# Minibinder variants against a DUF302 domain-containing protein

The target is a DUF302 domain-containing protein from the Terrabacteria group.

Target sequence: MTLAISTTLHTDRFDEAVERTRAALADEGFGVLTDIDMAATLKAKLGEDMEDYRILGACNPPLAHRAVEVDRQIGLLLPCNVIVRRDPADDATVIVEAMDPQVMVQVTGEAELEPVAADAAARLRAAIAALGD

Starting binder sequence: SRTYYDNVRLLASLSPEHERQVDDIFDEWFDKLKKMGGTDDNAEAVAKVVAGNVMLPIFVNAN

Backbone model:
């Protein structure tokens, strides 16, 4: 997808995959500010079952500050979501997908965000590439 | 399987008010992106991200 940076991990150890993702993000300067367990949320609220599915809100504070200074509305896209989810067709495959920061330029129409988006994208691609088997 | 936006809409379905809010945010942003020259596919993808990001915190606590 043009709006996602993704890879697959060959493992059935989901919690370890989440922790590997946190570590890879940290190596690129992203702290995880939020961690939403979507599967648990849907189970609790609706009684629905689904695959393991975590949404990590990743933030690189210098990059976030630069983005907000250009356009306050960018907060609608912060923190950057990184999804860690089990492949529903293969229990031994975990998919990691990060939102492509270019979305912030599209949402705002602000050309001044291009350098921030490029820096964030390069760092997210590096983190995701480090995870891939 | 369900996408991020599909999961957010599923949570919104608990309340007609939240369903309206999700749809209103999606439509507003889809129209905005189309006016800026976006394709239908790109405008849809971006509108889904914005609507999901705005609404999801309402359904979950920030933890």
């Amino acid at each position: 997808m043009t709006l996602a940076i993704s890879t697959t991990l060959h493992t059935d150890r989901f919690d370890e995959a989440v922790e590997r993702t946190r570590a890879a993000l940290a190596d690129e300067g992203f702290g995880v500010l939020t961690d939403i367990d979507m599967a648990a949320t849907l189970k609790a609220k609706l009684g629905e079952d689904m695959e393991d599915y975590r949404i990590l809100g990743a933030c690189n504070p210098p990059l976030a500050h630069r983005a907000v200074e250009v356009d306050r509305q960018i907060g609608l896209l912060l923190p950057c979501n990184v999804i860690v989810r089990r492949d529903p067709a293969d229990d031994a495959t975990v998919i990691v997908e990060a939102m492509d920061p270019q979305v912030m330029v599209q949402v705002t129409g602000e050309a001044e965000l291009e350098p921030v988006a490029a820096d964030a994208a390069a760092r997210l691609r590096a983190a995701i590439a480090a995870l891939g088997d | 399987s369900r996408t991020y936006y599909d999961n957010v809409r599923l949570l919104a379905s608990l309340s007609p008010e939240h369903e309206r809010q999700v749809d209103d945010i999606f439509d507003e942003w889809f129209d905005k992106l189309k006016k800026m020259g976006g394709t239908d596919d790109n405008a849809e993808a971006v509108a889904k991200v914005v609507a999901g990001n705005v609404m999801l915190p309402i359904f979950v606590n920030a933890n």

Every structure and every judgement of binding here comes from computation, not measurement.

## Design 1: Ala45Glu

Ala45Glu leaves predicted binding about the same as in the starting design. Ala45, in the binder's third helix, rests against target Leu3. Glutamate keeps that contact and reaches target Thr2, hydrogen bonding to its backbone. The cost of drawing a charged group out of water may cancel the gain. The starting design remains the parent, the best so far and the base for the next substitution.

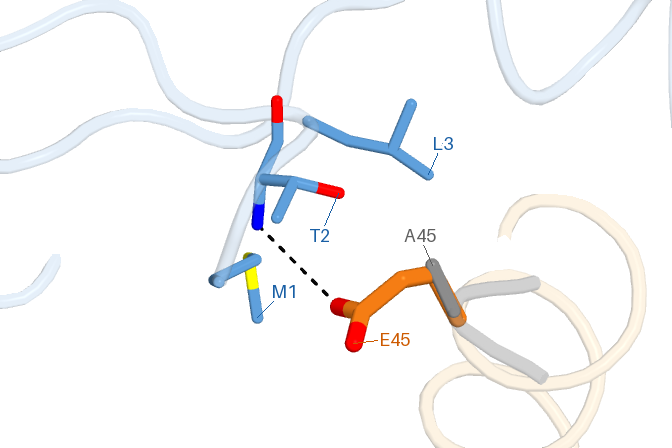
Ala45Glu beside target Met1, Thr2 and Leu3, with the old side chain gray, the new one orange and target residues blue. In every panel, a dashed line is a polar contact in that particular model; only those that persist from model to model count as bonds in the text.

## Design 2: Leu14Met

With Leu14Met, the modelled interaction hardly changes. Leu14 in the binder's first helix touches target Leu46, and the longer methionine also reaches target Lys45, which gains a hydrogen bond to the backbone of binder Ala62. These additions bring no clear advantage, so leucine stays.

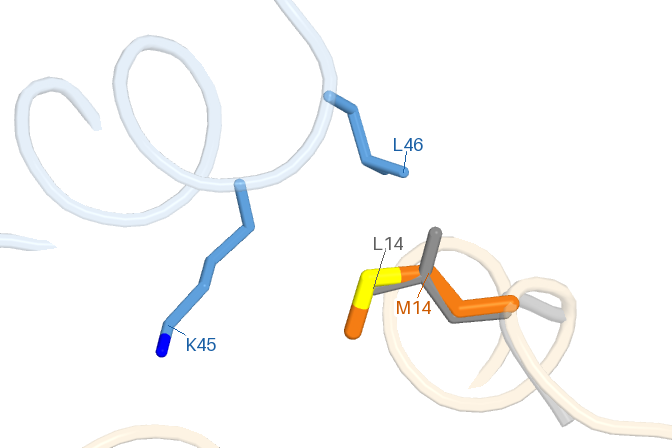
Leu14Met with target Lys45 and Leu46.

## Design 3: Tyr4Ile and Gly38Lys

Together, Tyr4Ile and Gly38Lys are predicted to strengthen binding greatly. In the binder's first helix, Tyr4 lies against target Ile55, whereas Ile4 meets Ile55, Asn81 and Ile83 on the target's strands. Binder Gly38, in a loop, has no steady partner, while Lys38 leans on target Gln106.

Elsewhere, the backbone of binder Arg2 gains a hydrogen bond to target Tyr53, binder Leu56 trades target Met38 for Ile55, and binder Asn7 loses target Leu42. A compact, branched side chain may sit better on the strands than an aromatic ring, but the effects of the two substitutions cannot be separated. Both enter the new parent.

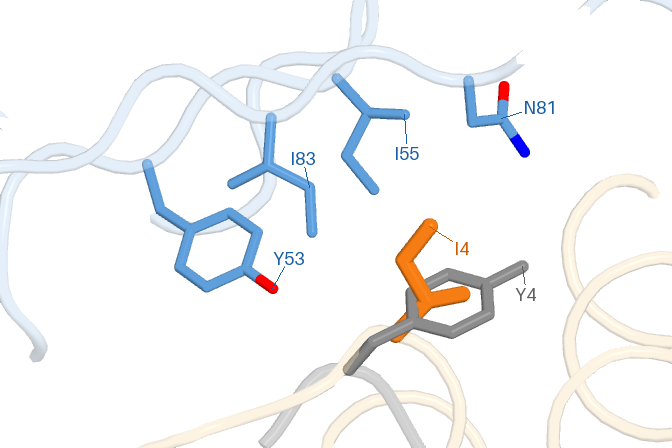
Tyr4Ile with target Tyr53, Ile55, Asn81 and Ile83.

## Design 4: Ser1Trp

The modelled interface deteriorates sharply with Ser1Trp. Serine at the binder's N-terminus only grazes target Arg85, while tryptophan lies against target Met50. In the parent, Met50 is a partner of binder Arg2, so the large ring may crowd this end of the interface, though the contacts alone do not explain so large a loss. Serine is retained.

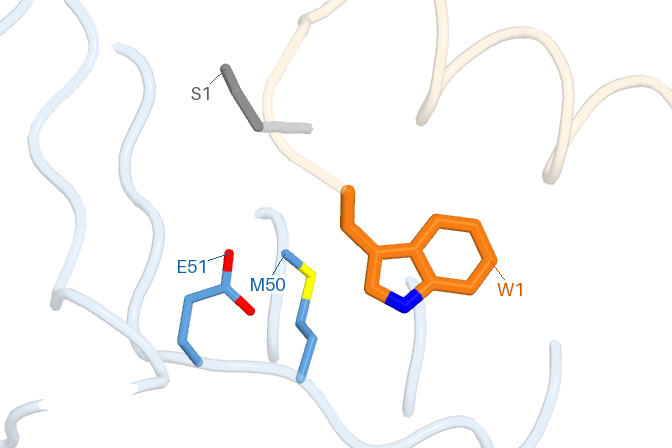
Ser1Trp near target Met50 and Glu51, with the old binder laid onto the new pose.

## Design 5: Val46Leu

Val46Leu is expected to enhance affinity. From the binder's third helix, valine reaches only target Gln106; leucine meets target Met1, Val103, Gln106 and Val107. Binder Leu33 and Val50 also settle against target Val107, while binder Leu10 loses target Leu46 and binder Ala45 loses target Leu3. Leucine's extra reach probably fills out a largely hydrophobic cluster against this target helix. This design becomes the parent.

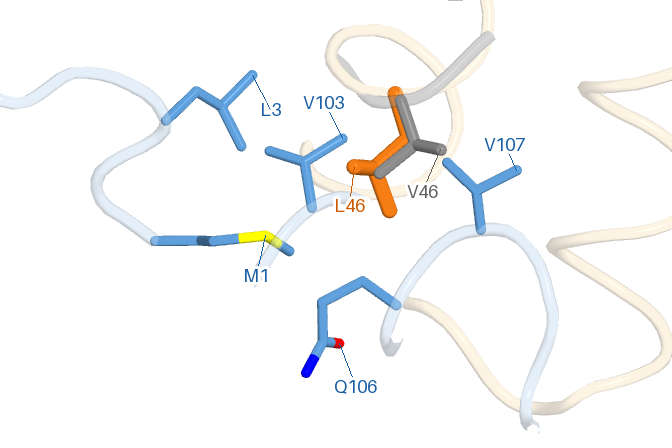
Val46Leu among target Met1, Leu3, Val103, Gln106 and Val107.

## Design 6: Leu14His and Ala62Tyr

Pairing Leu14His with Ala62Tyr makes little difference to predicted binding. Binder Leu14 touches target Lys45 and Leu46 in this parent, and histidine keeps only the latter. Near the binder's C-terminus, Ala62 has no steady contact, while tyrosine reaches target Thr34 and Ile36. Binder Leu10 and Leu11 gain target Leu46, and binder Arg2 leans on target Tyr53. Gains and losses may balance, or each may be minor. Neither substitution is kept.

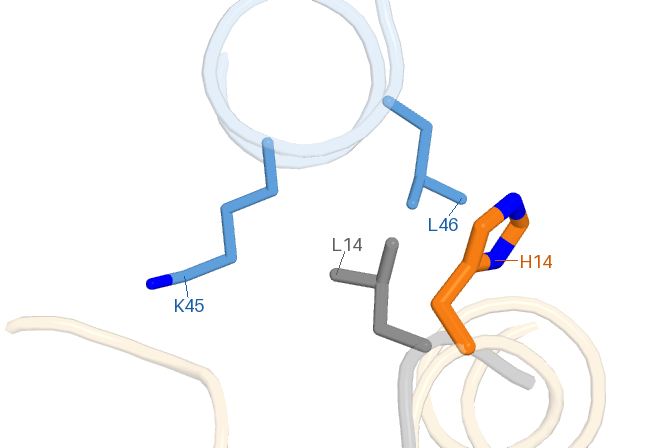
Leu14His with target Lys45 and Leu46.

## Design 7: Phe59Val

The modelled interaction gets stronger with Phe59Val. At this position in the binder's third helix, both side chains only brush target Lys45, so the contacts do not explain the gain. Removing a bulky ring might help the binder's own helices settle, but that is conjecture. Val59 is carried into the new parent.

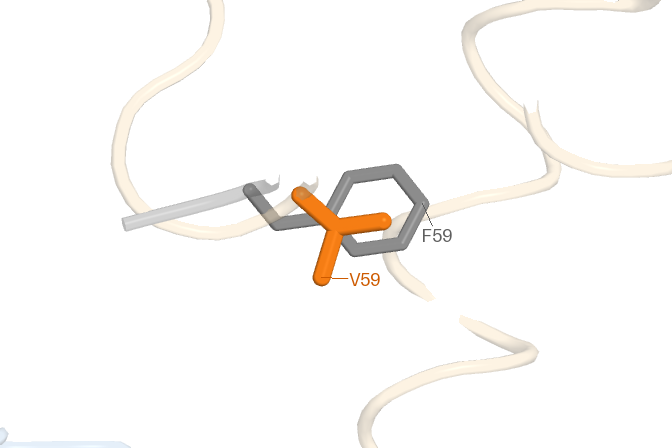
Phe59Val, with no target residue close enough to be drawn.

## Design 8: Ser1Ala

Ser1Ala has no appreciable effect on expected affinity. Alanine, like serine, only skims target Arg85, and binder Leu46 loses its contact with target Val103. The serine hydroxyl thus seems dispensable, which suggests that tryptophan's bulk is the trouble in design 4. The parent is unchanged.

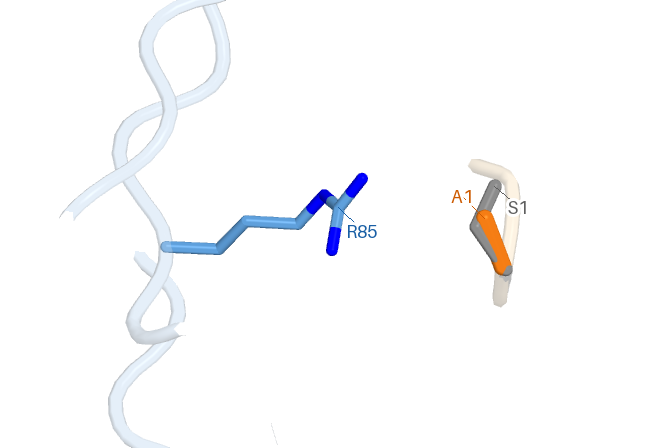
Ser1Ala near target Arg85.

## Design 9: Met36Arg

Predicted binding holds steady with Met36Arg. Met36, in the binder's second helix, lies at the fringe of target Gln106 through Gly109. Arginine hydrogen bonds to the backbone of target Val107 and Thr108 and rests against Thr108 and Gly109. However, binder Lys38 loses target Gln106, and binder Leu46 loses target Val103. The new bonds may only repay those losses and the cost of fixing a flexible side chain in place. Methionine stays.

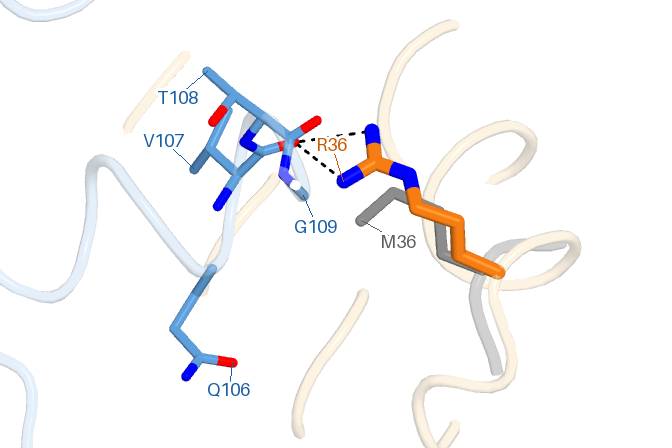
Met36Arg with target Gln106, Val107, Thr108 and Gly109.

## Design 10: Asn42Glu and Leu56Ala

Combining Asn42Glu and Leu56Ala is predicted to impair binding. Both lie in the binder's third helix. Glu42 touches target Met1 just as asparagine does. Leu56 covers target Ile36 and Ile55, whereas alanine scarcely reaches Ile36. A new hydrogen bond from binder Lys32 to target Gln73 and a contact between binder Val60 and target Thr41 do not compensate. Lost hydrophobic packing is the likelier cause, although the added charge may contribute. Both substitutions are dropped.

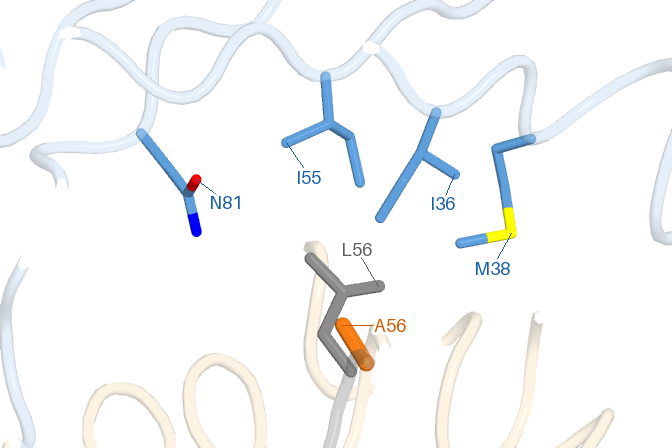
Leu56Ala with target Ile36, Met38, Ile55 and Asn81.

## Design 11: Leu56Met

Leu56Met leaves the modelled interface about as good as the parent's. Methionine preserves leucine's contacts with target Ile36 and Ile55, and binder Leu46 picks up target Leu3. A nonpolar side chain of similar size apparently covers these isoleucines equally well. The parent keeps Leu56.

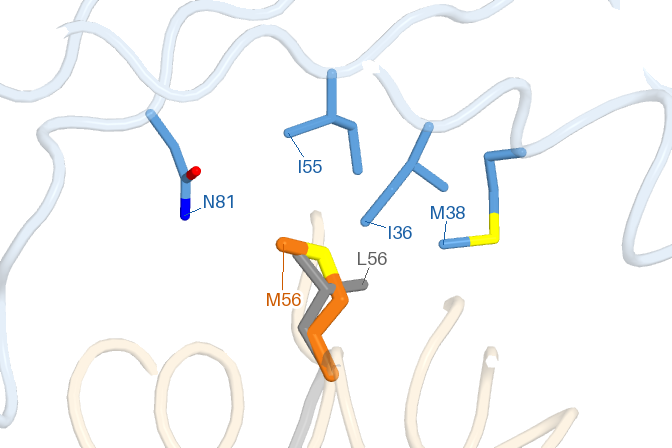
Leu56Met with target Ile36, Met38, Ile55 and Asn81.

## Design 12: Met36Tyr

Expected affinity is essentially unchanged by Met36Tyr. Like methionine, tyrosine makes only glancing contact with target Val107, Thr108 and Gly109, and binder Leu46 again loses target Val103. With aliphatic, charged and aromatic side chains faring alike, binder position 36 appears to matter little. Tyrosine is not adopted.

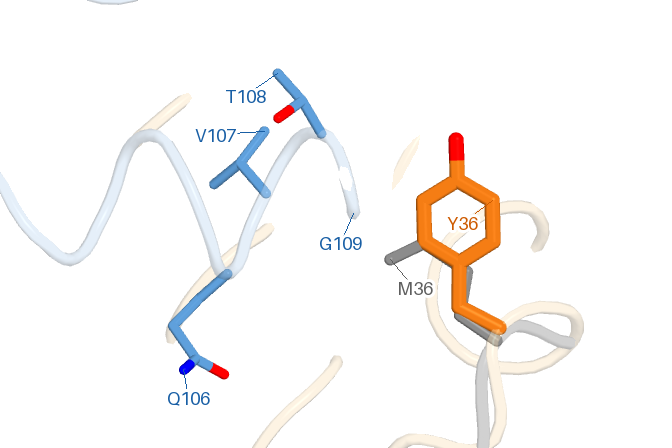
Met36Tyr near target Gln106, Val107, Thr108 and Gly109.

## Design 13: Leu14Ala

Leu14Ala is predicted neither to strengthen nor to weaken binding appreciably. Leucine lies against target Lys45 and Leu46, while alanine just grazes the latter. Binder Leu10 and Leu11 take up contact with target Leu46, and binder Leu46 parts from target Val103. Neighbours on the first helix may be covering for the shortened side chain, as they may for histidine in design 6. The parent stands.

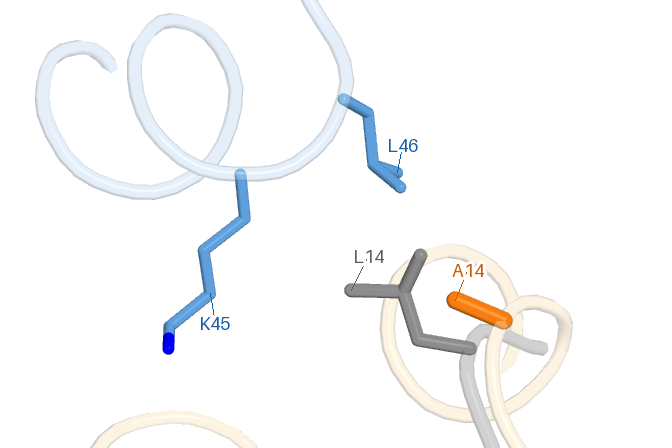
Leu14Ala with target Lys45 and Leu46.

## Design 14: Asn7Met and Val60Trp

With Asn7Met and Val60Trp, the modelled interaction gets weaker. Asn7 in the binder's first helix touches target Met38, and methionine adds target Met50 and Tyr53. Val60 in its third helix touches target Ile36, and tryptophan adds target Thr41. Wider contact evidently need not mean a better fit. One of the larger side chains may be strained, but the contacts do not show which. Neither is carried forward.

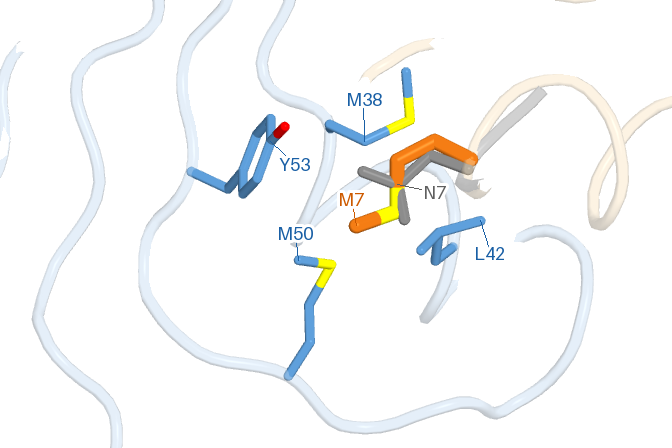
Asn7Met with target Met38, Leu42, Met50 and Tyr53.

## Design 15: Arg20Lys and Asn53Lys

Arg20Lys and Asn53Lys together leave predicted binding level with the parent. Position 20, in the binder's second helix, has no lasting target contact with either side chain. In the third helix, Asn53 hydrogen bonds to target Asn81; lysine instead runs along target Leu77 and Leu78 and bonds to the backbone of target Pro79. Binder Val60 gains target Thr41, and binder Leu46 loses target Val103. One polar attachment seems to stand in for another, and the parent is retained.

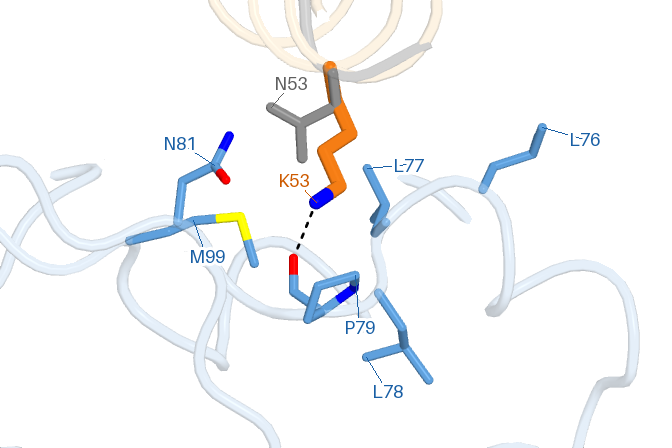
Asn53Lys with target Leu76, Leu77, Leu78, Pro79, Asn81 and Met99.

## Design 16: Val54Ile

The modelled interaction is much the same after Val54Ile. Both side chains, in the binder's third helix, sit against target Leu76. The extra carbon finds no new partner, which may be why it brings no benefit. Valine stays.

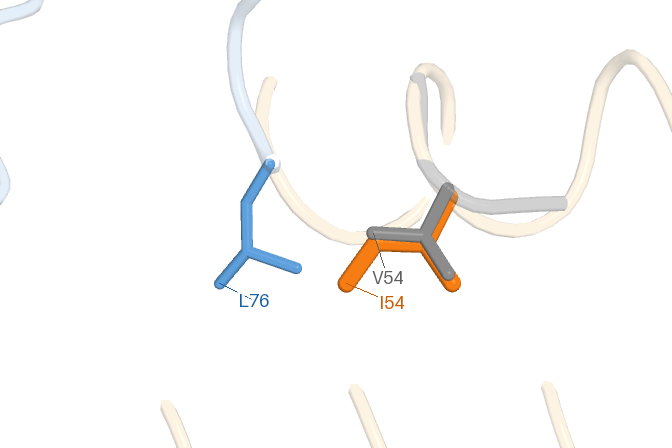
Val54Ile beside target Leu76.

## Design 17: Ile4Thr

Ile4Thr is expected to reduce affinity. Isoleucine fits against target Ile55, Asn81 and Ile83, whereas threonine only brushes target Tyr53, Ile55 and Ile83. Binder Leu46 also loses target Val103, but that happens in several neutral designs. Threonine is branched like isoleucine yet smaller and polar, so the result points to a need for close hydrophobic packing on these strands. Ile4 is kept.

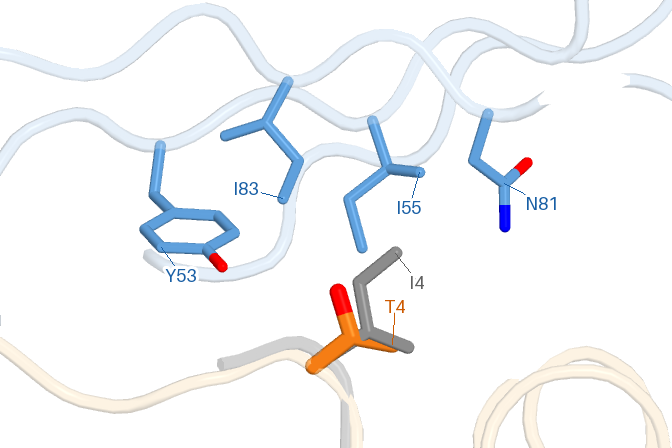
Ile4Thr with target Tyr53, Ile55, Asn81 and Ile83.

## Design 18: Leu46Gly and Leu56Tyr

Leu46Gly with Leu56Tyr is predicted to weaken binding severely. Binder Leu46 spans target Met1, Val103, Gln106 and Val107, while glycine hardly reaches Val107. Nearby, binder Asn42 loses target Met1 and binder Val50 loses target Val107. Binder Tyr56 keeps target Ile36, gives up Ile55 and hydrogen bonds to target Thr34 and Asn81. Binder Leu11 and Val60 gain target Leu46 and Thr41, respectively.

Glycine probably hollows out the hydrophobic cluster and may loosen the third helix, though tyrosine could share the blame. Both substitutions are discarded.

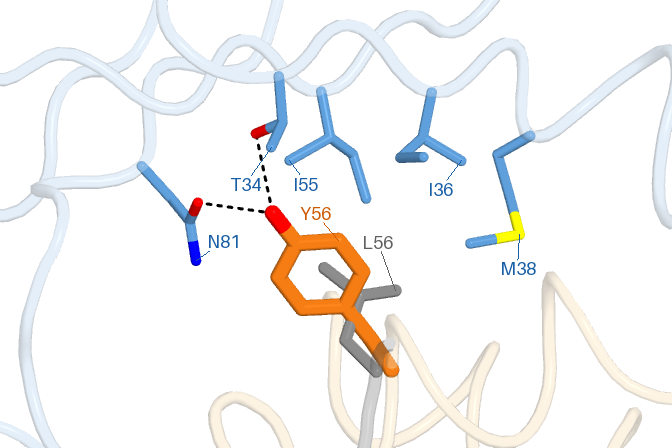
Leu56Tyr with target Thr34, Ile36, Met38, Ile55 and Asn81.

## Design 19: Arg2Lys and Asn7Leu

Arg2Lys plus Asn7Leu produces no clear shift in expected affinity. Binder Lys2 keeps the backbone hydrogen bond to target Tyr53 but lacks arginine's contact with target Met50. Binder Leu7 retains target Met38 and adds Met50 and Tyr53, while binder Leu46 loses target Val103. Leucine reaches the same partners as methionine in design 14, which casts suspicion on Trp60 there without proving it. The parent stays as it is.

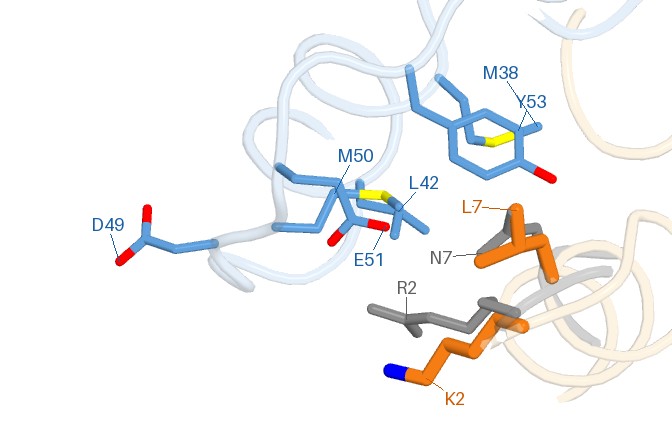
Asn7Leu and Arg2Lys with target Met38, Leu42, Asp49, Met50, Glu51 and Tyr53.

## The resulting binder

Design 7 is the best overall, carrying Tyr4Ile, Gly38Lys, Val46Leu and Phe59Val. It is predicted to bind far more strongly than the starting design, and its interface is modelled with confidence.

Final binder sequence: SRTIYDNVRLLASLSPEHERQVDDIFDEWFDKLKKMGKTDDNAEALAKVVAGNVMLPIVVNAN

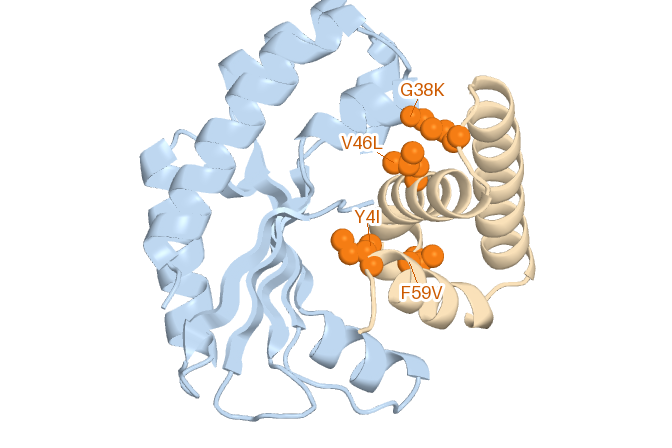
The whole final complex, with the target pale blue, the binder pale orange and side chains that differ from the start as orange spheres.

## What the predictions favor for this target

The predictions favor medium-sized hydrophobic side chains at three binder positions. Ile4 fits against target Ile55, Asn81 and Ile83. Leucine at position 46 does better than valine against the target helix bearing Gln106 and Val107, supported by binder Leu33 and Val50. Leucine or methionine at position 56 covers target Ile36 and Ile55.

Valine is also preferred to phenylalanine at binder position 59, for reasons the contacts leave open. Binder Lys38 belongs to a favorable pair but is never tested alone. Binder positions 14 and 36 accept varied side chains, and extra hydrogen bonds from positions 36 and 45 bring no predicted gain.

The models argue against tryptophan at binder position 1 and a small polar residue at position 4. On the less certain evidence of paired substitutions, they also disfavor stripping the side chain from position 46 or 56, and combining Met7 with Trp60. Close nonpolar fit at the main anchors appears to count for more than added contacts around them.